The target is the TRAM domain of ribosomal protein uS12 methylthiotransferase RimO from Azorhizobium caulinodans.

Target sequence: KRKVGTRQQVIIDSVTPGGAIGRTKGDAPEIDGSVKIASRRPLRVGEIATVKIEAADAYDLIGSAVG

Starting nanobody sequence: QVQLQESGGGLVQPGGSLRLSCAASGFTFTPGIMSWVRQAPGEGREWVSSITLSFGDIYYDDSVKGRFTIARDNVKNTLYLLMDSLKSDDTAVYYCTTWGLSRRTGRIEEVWGQGTQVTVSS

The predicted pose of the binder on its target:
């Protein structure tokens, strides 16, 4: 997908074990869904994290937090 | 369907080593992210390590960095966690989990294994 391999700013909506779910910050017109994030550190709701995008489906992205 | 099966857990003394394995079946979870997560009795789940499948990036929780090594064997479609210098605090059920694209649904899915017990007893 076009976003795979890019780094995106993601606003954290909820936290999970080893990760989080959020949404991209700013203009991403092809993506109207969530970003599922693996993270080496605890993330917090409302935080903006930089996420390297690993894969995408039609609605959602997955990636890993790089910060 | 993608299925994950962990093995290699057991009882070990402090300072000891174990190698955990996670056998993955189902071709639809490439690309994706594979992770190890552990849960001690009475505790929440704690992330341990991840590897990304497209770019090969590797991440560790600080509590295990330098002691644990995540590795993947693409031929066997198996994820490993090599655990060295084990401490009593590492006692937990260790789960393998993945987020990957399912060919059945066309959607990103999260899959968990059933877990393997690691006990570090002094």
């Amino acid at each position: 997908k076009r976003k795979v391999g890019t780094r995106q700013q993601v606003i954290i909506d909820s936290v999970t074990p080893g990760g989080a779910i959020g949404r991209t910050k700013g203009d991403a017109p092809e993506i109207d869904g969530s970003v599922k994030i693996a993270s080496r550190r605890p993330l917090r709701v409302g935080e903006i994290a930089t996420v390297k995008i690993e894969a995408a489906d039609a609605y959602d992205l997955i990636g890993s937090a790089v910060g | 369907q993608v299925q994950l099966q962990e093995s290699g857990g057991g009882l070990v003394q402090p300072g000891g080593s174990l190698r955990l394995s996670c056998a993955a079946s189902g071709f639809t979870f490439t690309p994706g992210i594979m992770s190890w997560v552990r849960q001690a009795p009475g505790e929440g789940r704690e992330w341990v390590s991840s590897i990304t499948l497209s770019f090969g990036d590797i991440y560790y929780d600080d509590s295990v960095k330098g002691r644990f090594t995540i590795a993947r064997d693409n031929v066997k479609n198996t994820l490993y966690l090599l655990m060295d210098s084990l401490k009593s605090d590492d006692t937990a059920v260790y789960y393998c989990t993945t987020w990957g694209l399912s060919r059945r649904t066309g959607r990103i899915e999260e899959v968990w294994g059933q877990g393997t017990q690691v006990t570090v007893s002094s």

All structures and binding effects described here are computed predictions, not experimental measurements.

The first design mutates the binder at two positions, P31A in CDR1 and S54R in CDR2, numbered sequentially along the chain. Here's what the pair does: it raises predicted affinity and becomes the running best. Pro31 rests against target Ala55, whereas Ala31 only grazes it. Ser54 hydrogen-bonds to target Glu54; Arg54 keeps the main-chain bond, while its longer side chain bonds to the Glu54 backbone and reaches target Val4. Binder Gly32 and Phe55 also gain backbone bonds to Glu54, although Thr52 loses its hydrogen bond there. The loops may sit better around Glu54, but neither mutation can be credited alone.

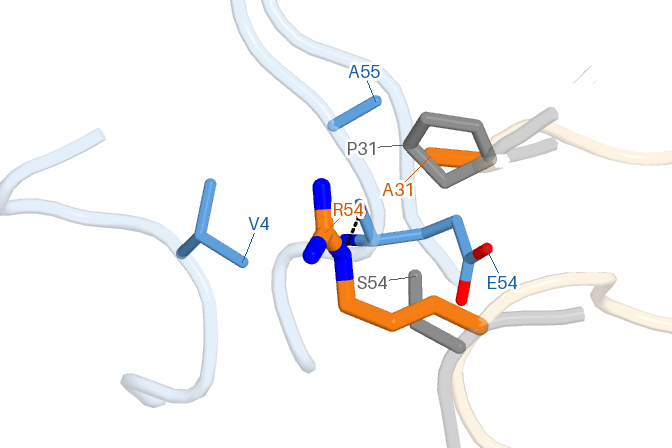
P31A and S54R, with old side chains in gray, new ones in orange, and target Val4, Glu54 and Ala55 in blue. Throughout, dashed lines are the polar contacts of just the one model drawn; the text counts only contacts that most of the models share.

Status of D57E with Y59N, both in CDR2: predicted affinity is about level with the running best, which stays in place. Binder position 57 trades its salt bridge with target Lys52 for a hydrogen bond to target Ser64. Position 59 lets go of Ser64 and hydrogen-bonds to target Arg40. These polar exchanges may roughly cancel.

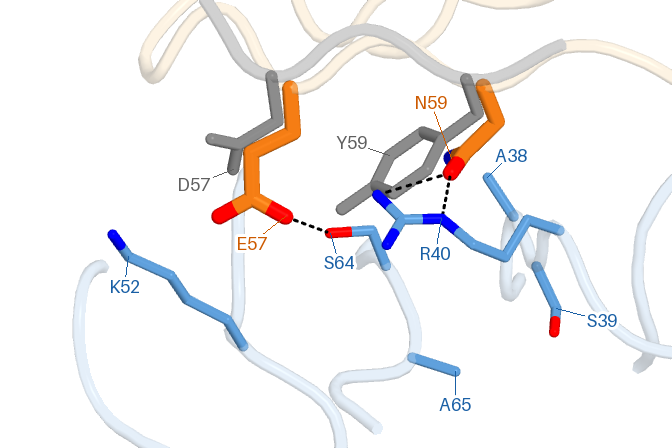
D57E and Y59N near target Arg40, Lys52 and Ser64.

Next comes Y59M, and the predicted call is enhanced binding. The binder's tyrosine lies against target Arg40 and Ser64 and hydrogen-bonds to the latter. Methionine gives up that bond but keeps both neighbors and adds target Ala38 and Ser39. A flexible, nonpolar chain seems to follow this surface better than a rigid ring. Y59M is carried forward.

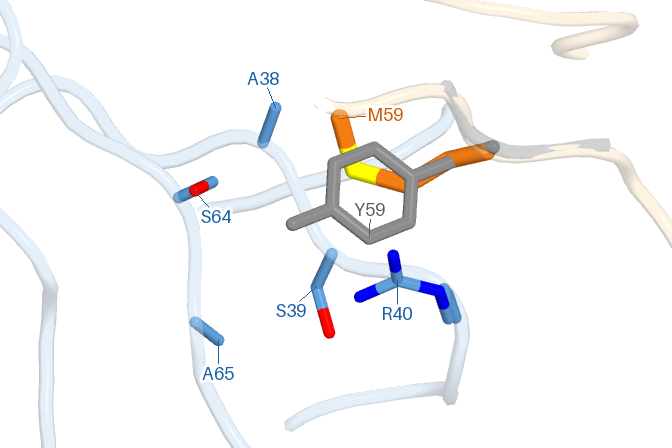
Y59M beside target Ala38, Ser39, Arg40 and Ser64.

Here's what D57E does on its own: it leaves predicted affinity about unchanged, and it is not kept. The salt bridge from binder Asp57 to target Lys52 gives way to glancing contacts with target Arg40, Lys52 and Ser64. That bridge apparently matters little, at least while the position stays acidic.

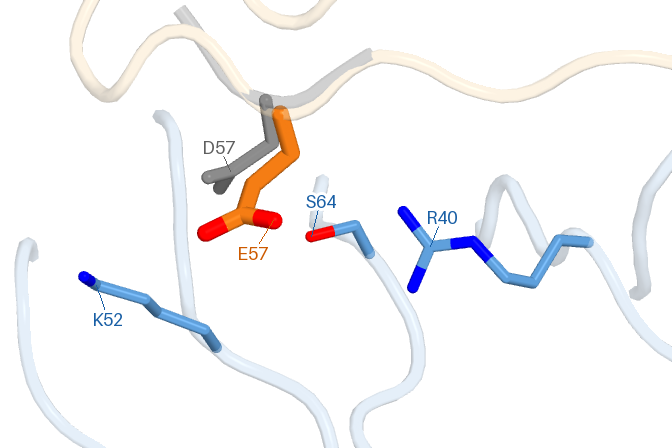
D57E with target Arg40, Lys52 and Ser64.

Status of T52K with D57W, in CDR2: predicted affinity falls far below the running best. Binder Thr52 sits against target Glu54, and Asp57 pairs with target Lys52. The mutant cannot be placed reliably on the target, so its contacts are unknown. Both replacements are larger, which makes crowding a possible cause.

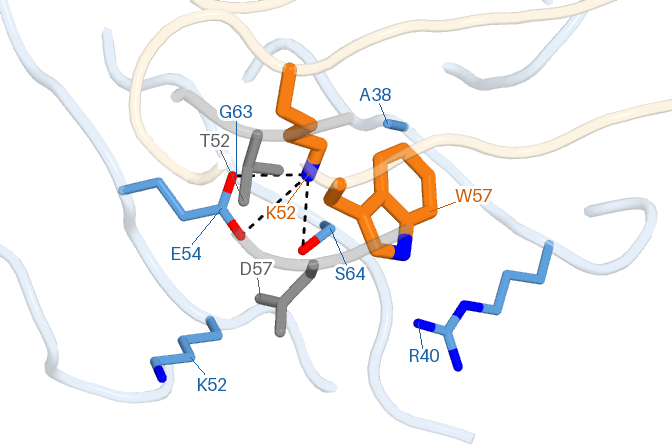
T52K and D57W near target Lys52, Glu54 and Ser64.

For G32S in CDR1 with L101F in CDR3, the predicted call is reduced binding. Ser32 lacks the backbone hydrogen bond that glycine makes to target Glu54, and position 101 shifts its packing from target Ala55 to target Asp57. Glycine may allow a backbone shape or close approach that serine cannot, though the phenylalanine could also contribute.

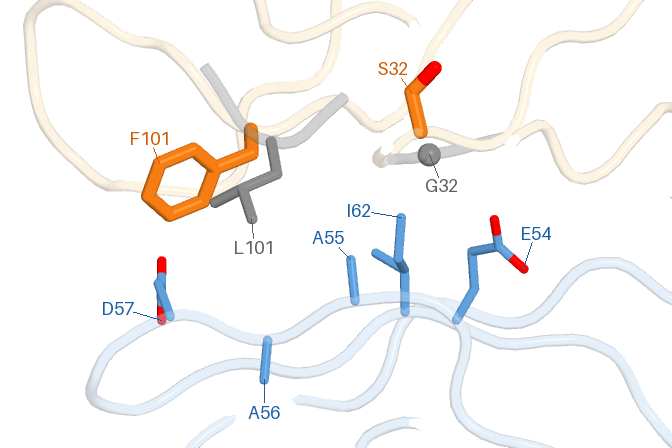
G32S and L101F with target Glu54, Ala55, Asp57 and Ile62.

Here's what A31G and M59Y do together: they lower predicted affinity. Binder position 31 only brushes target Glu54 and Ala55 either way. The restored tyrosine regains its bond to target Ser64 but loses target Ala38 and Ser39. This undoes an earlier gain and probably explains at least part of the decline.

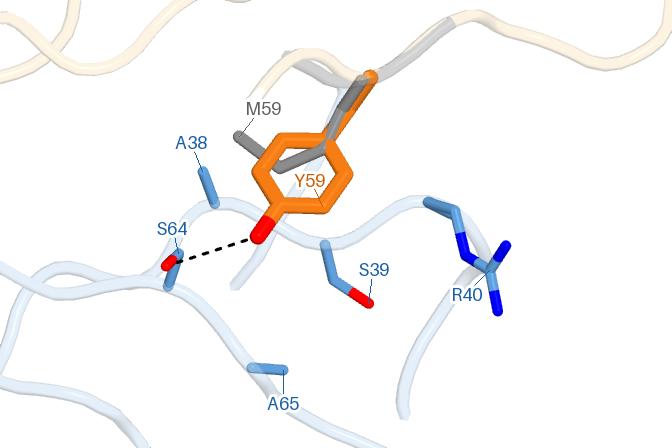
M59Y against target Ala38, Ser39, Arg40 and Ser64.

Status of G100F with I108N, both in CDR3: predicted affinity improves, and this design becomes the running best. Ile108 lies across target Ala56, Asp57, Asp60, Leu61 and Ile62, with a backbone bond to that Asp57. Asn108 stays against Asp60 and Ile62 and hydrogen-bonds to target Ser34 and Asp60, so an amide seems well suited to this partly polar patch. Phe100 just skims Ile62, where glycine has no lasting contact. Meanwhile binder Trp99 shifts from Ile62 onto target Ile37 and Ala38. The gain belongs to the two mutations jointly.

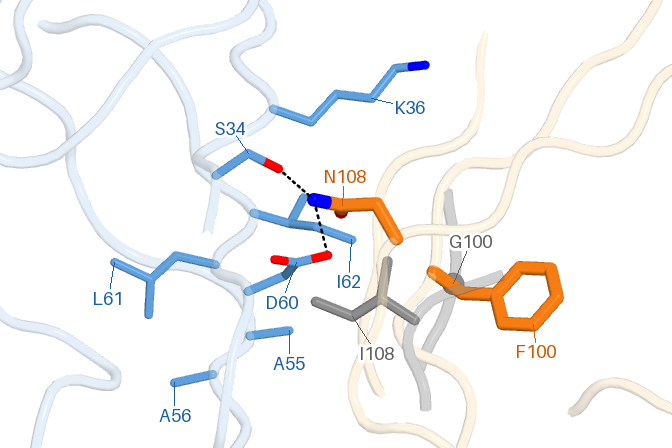
G100F and I108N among target Ser34, Lys36, Asp60 and Ile62.

Turning to R107I in CDR3, the prediction is weaker binding. In the running best, Arg107 forms salt bridges with target Asp32 and Asp60, bonds to the Asp32 backbone and leans on target Tyr59. Isoleucine makes only faint contact with target Asp57 and Asp60. This acidic patch appears to favor a long, positively charged partner.

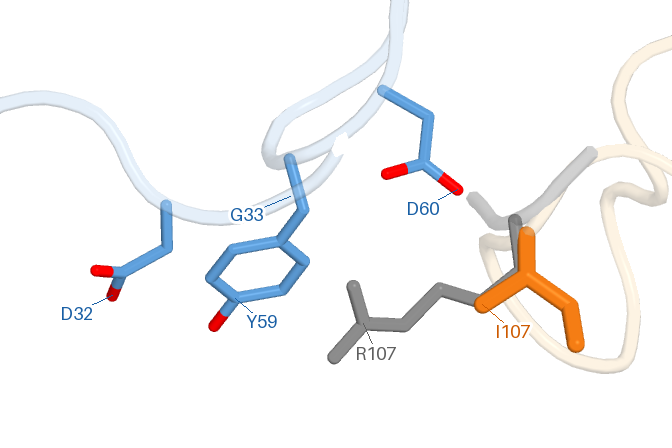
R107I facing target Asp32, Tyr59 and Asp60.

Here's what G32K does to this binder: it sharply lowers predicted affinity. No trustworthy bound arrangement emerges for the mutant. Gly32 bonds through its backbone to target Glu54, and a lysine plausibly leaves no room for that approach, in keeping with the loss of the same bond in the serine design.

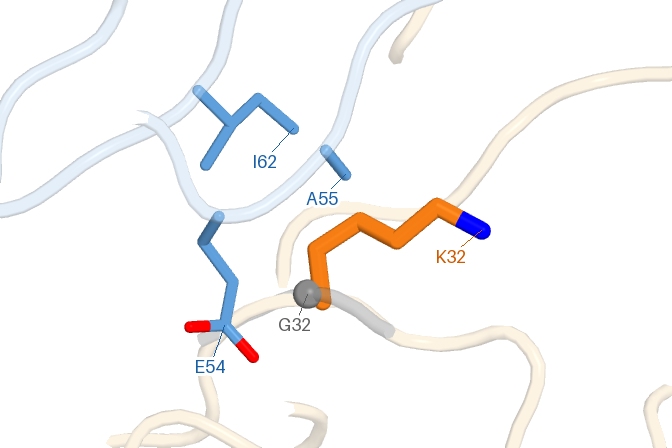
G32K near target Glu54, Ala55 and Ile62.

Status of R107W with N108E: predicted affinity is diminished versus the running best. Trp107 loses the arginine's salt bridges and hardly reaches target Asp60. Glu108 finds a salt bridge with target Lys36 but gives up the asparagine's bonds to target Ser34 and Asp60. The new pairing seems too little to offset those losses, and the loop becomes more negative beside an acidic surface.

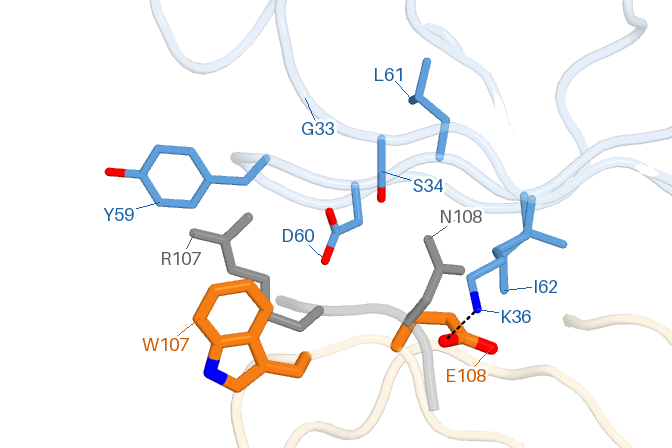
R107W and N108E with target Ser34, Lys36, Tyr59 and Asp60.

For L101Y with S102Y in CDR3, the predicted call is greatly reduced binding. Leu101 by now nestles among target Ala55, Ala56, Asp57, Asp60 and Ile62, while Ser102 lightly touches target Asp57. Two bulky rings may not fit here, but the mutant's placement is too uncertain to show what happens.

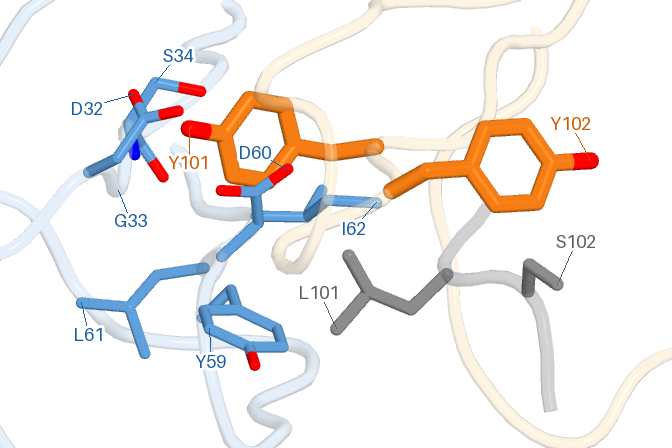
L101Y and S102Y laid onto the earlier design's pose, with target Asp32, Tyr59, Asp60 and Ile62.

Here's what T52Y does: it lowers predicted affinity by a wide margin. The small binder threonine tucks against target Glu54, and with tyrosine there is no dependable model of the complex. Together with the design containing T52K, this suggests little space for a large side chain.

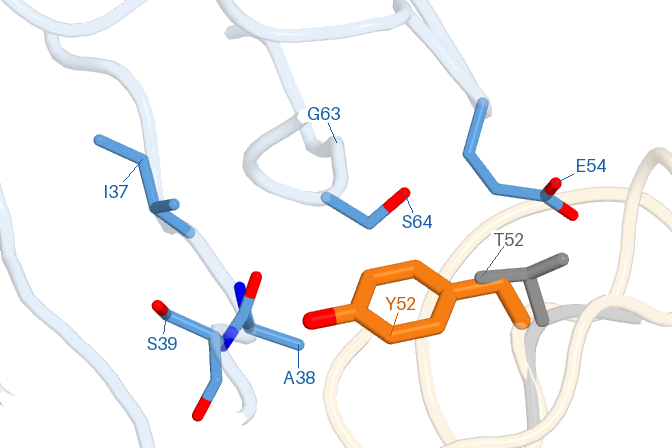
T52Y laid onto the earlier design's pose, near target Ala38, Glu54, Gly63 and Ser64.

Status of A31V with R54K: predicted affinity drops below the running best. Val31 makes fuller contact with target Ala55, yet neighboring binder Gly32 loses its backbone bond to target Glu54. Lys54 retains the contact with target Val4 and its own main-chain bond, but lacks the arginine's side-chain bond to the Glu54 backbone. Either loss could outweigh the added packing.

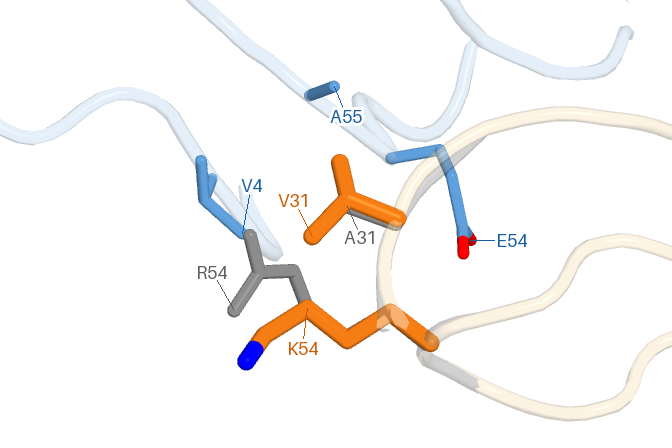
A31V and R54K beside target Val4, Glu54 and Ala55.

Looking at A31S with F100G, the predicted call is reduced binding. Both binder positions touch the target only lightly before and after, so their own contacts do not explain the result. Binder Asn108 does lose a hydrogen bond to target Asp60, hinting that Phe100 may help shape CDR3, although A31S clouds that reading.

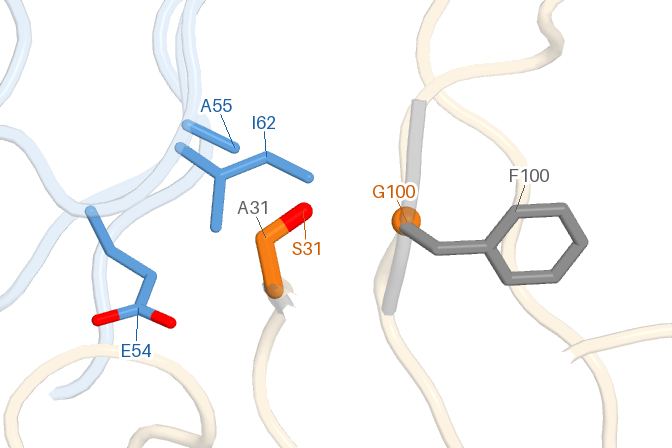
A31S and F100G with target Glu54, Ala55 and Ile62.

Here's what R107E and N108L do together: they lower predicted affinity steeply. Glu107 loses the salt bridges to target Asp32 and Asp60, which probably repel it. Leu108 packs much as the original isoleucine does, without the bonds to target Ser34 and Asp60, and binder Trp99 slips from target Ile37 and Ala38 back to Ile62.

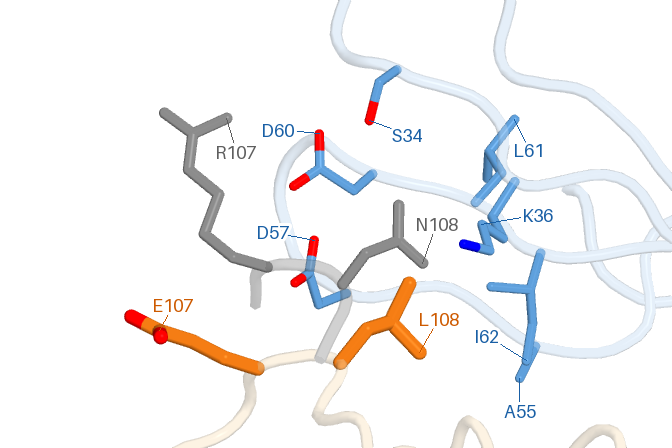
R107E and N108L near target Ser34, Asp57, Asp60 and Ile62.

Status of W99Q with L101Y, in CDR3: predicted affinity is far below the running best. Trp99 covers target Lys36, Ile37 and Ala38, of which glutamine keeps only Lys36. Tyr101 holds target Ala56 and Asp57 but loses Ala55, Asp60 and Ile62. Binder Trp47 and Phe55 shed contacts too, suggesting that poorer nonpolar packing here unsettles the wider interface.

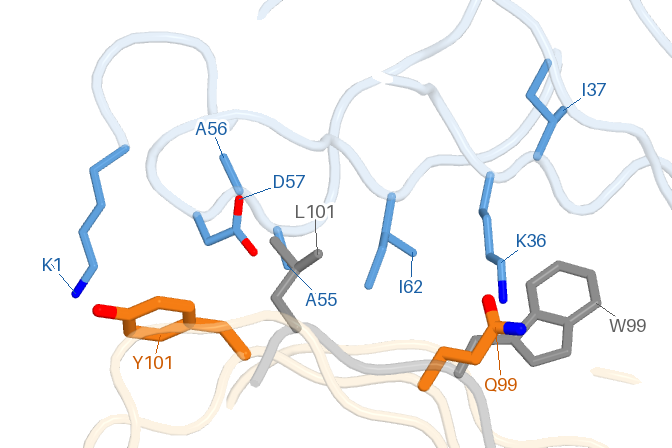
W99Q and L101Y with target Lys36, Ile37, Ala56, Asp57 and Ile62.

For R107W alone, the prediction is weaker binding. Tryptophan merely grazes target Asp60, replacing none of the arginine's bonds to it or to target Asp32. This mutation is thus enough to cause a decline without N108E, and bulk appears to be no substitute for charge.

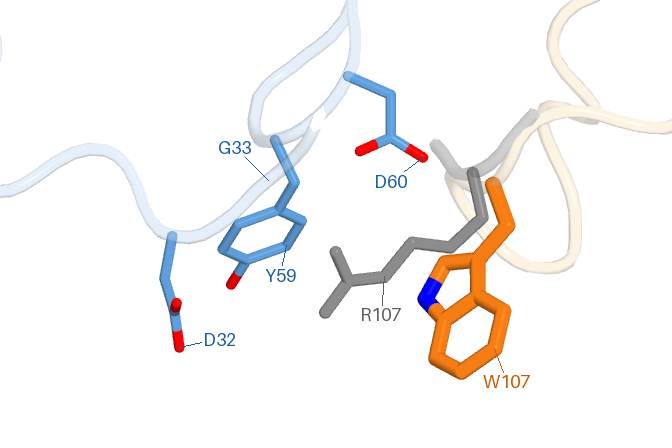
R107W facing target Asp32, Tyr59 and Asp60.

Here's what R54K in CDR2 and T105Y in CDR3 do: they lower predicted affinity. Lys54 again lacks the side-chain bond to the backbone of target Glu54. Position 105 only brushes target Tyr59 with either residue, while binder Arg107 loses its bond to the backbone of target Asp32. Both designs with R54K decline, which points toward arginine, but neither tests it alone.

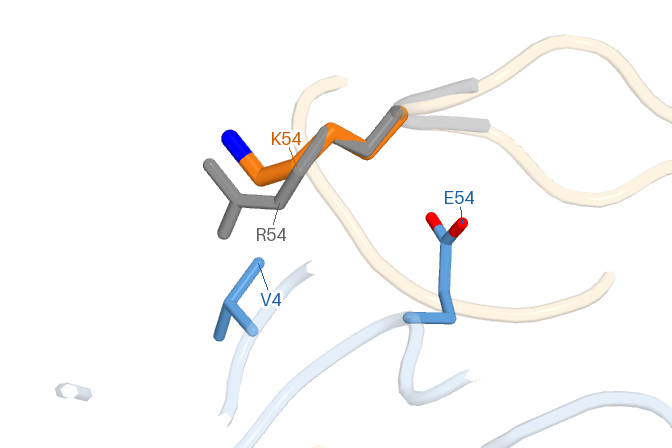
R54K beside target Val4 and Glu54.

The best design overall is the eighth, which carries P31A, S54R, Y59M, G100F and I108N. It is predicted to bind far better than the starting nanobody, and its interface is modelled with confidence.

Final sequence: QVQLQESGGGLVQPGGSLRLSCAASGFTFTAGIMSWVRQAPGEGREWVSSITLRFGDIMYDDSVKGRFTIARDNVKNTLYLLMDSLKSDDTAVYYCTTWFLSRRTGRNEEVWGQGTQVTVSS

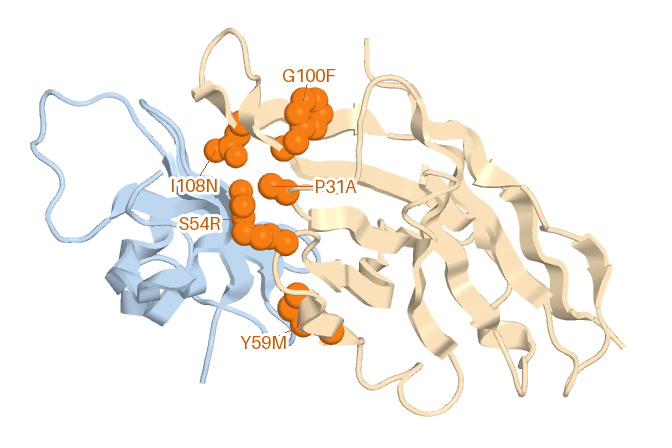
The final complex, with the target in pale blue, the binder in pale orange and the side chains that differ from the start as orange spheres.

The predictions favor a binder that grips target Glu54 through the backbone of positions 32, 53, 54 and 55. That grip goes with glycine at 32, a small threonine at 52 and, on evidence from paired mutations only, alanine at 31 and arginine at 54. Along target residues 36 to 40 they favor nonpolar packing from binder Trp99 and a flexible Met59, beside framework Trp47. The salt bridge from binder Asp57 to target Lys52 appears less important.

At target Asp32, Ser34 and Asp60, they favor positive charge and hydrogen bonding: most clearly arginine at binder position 107, and then asparagine at 108 in company with Phe100. Binder Leu101 supplies the neighboring packing against target Ala55 and Ile62. The changes to avoid are a side chain at 32, bulk at 52 and a neutral or acidic residue at 107. Aromatic rings at 101 and loss of Trp99 also look unfavorable, though each appears only alongside another mutation.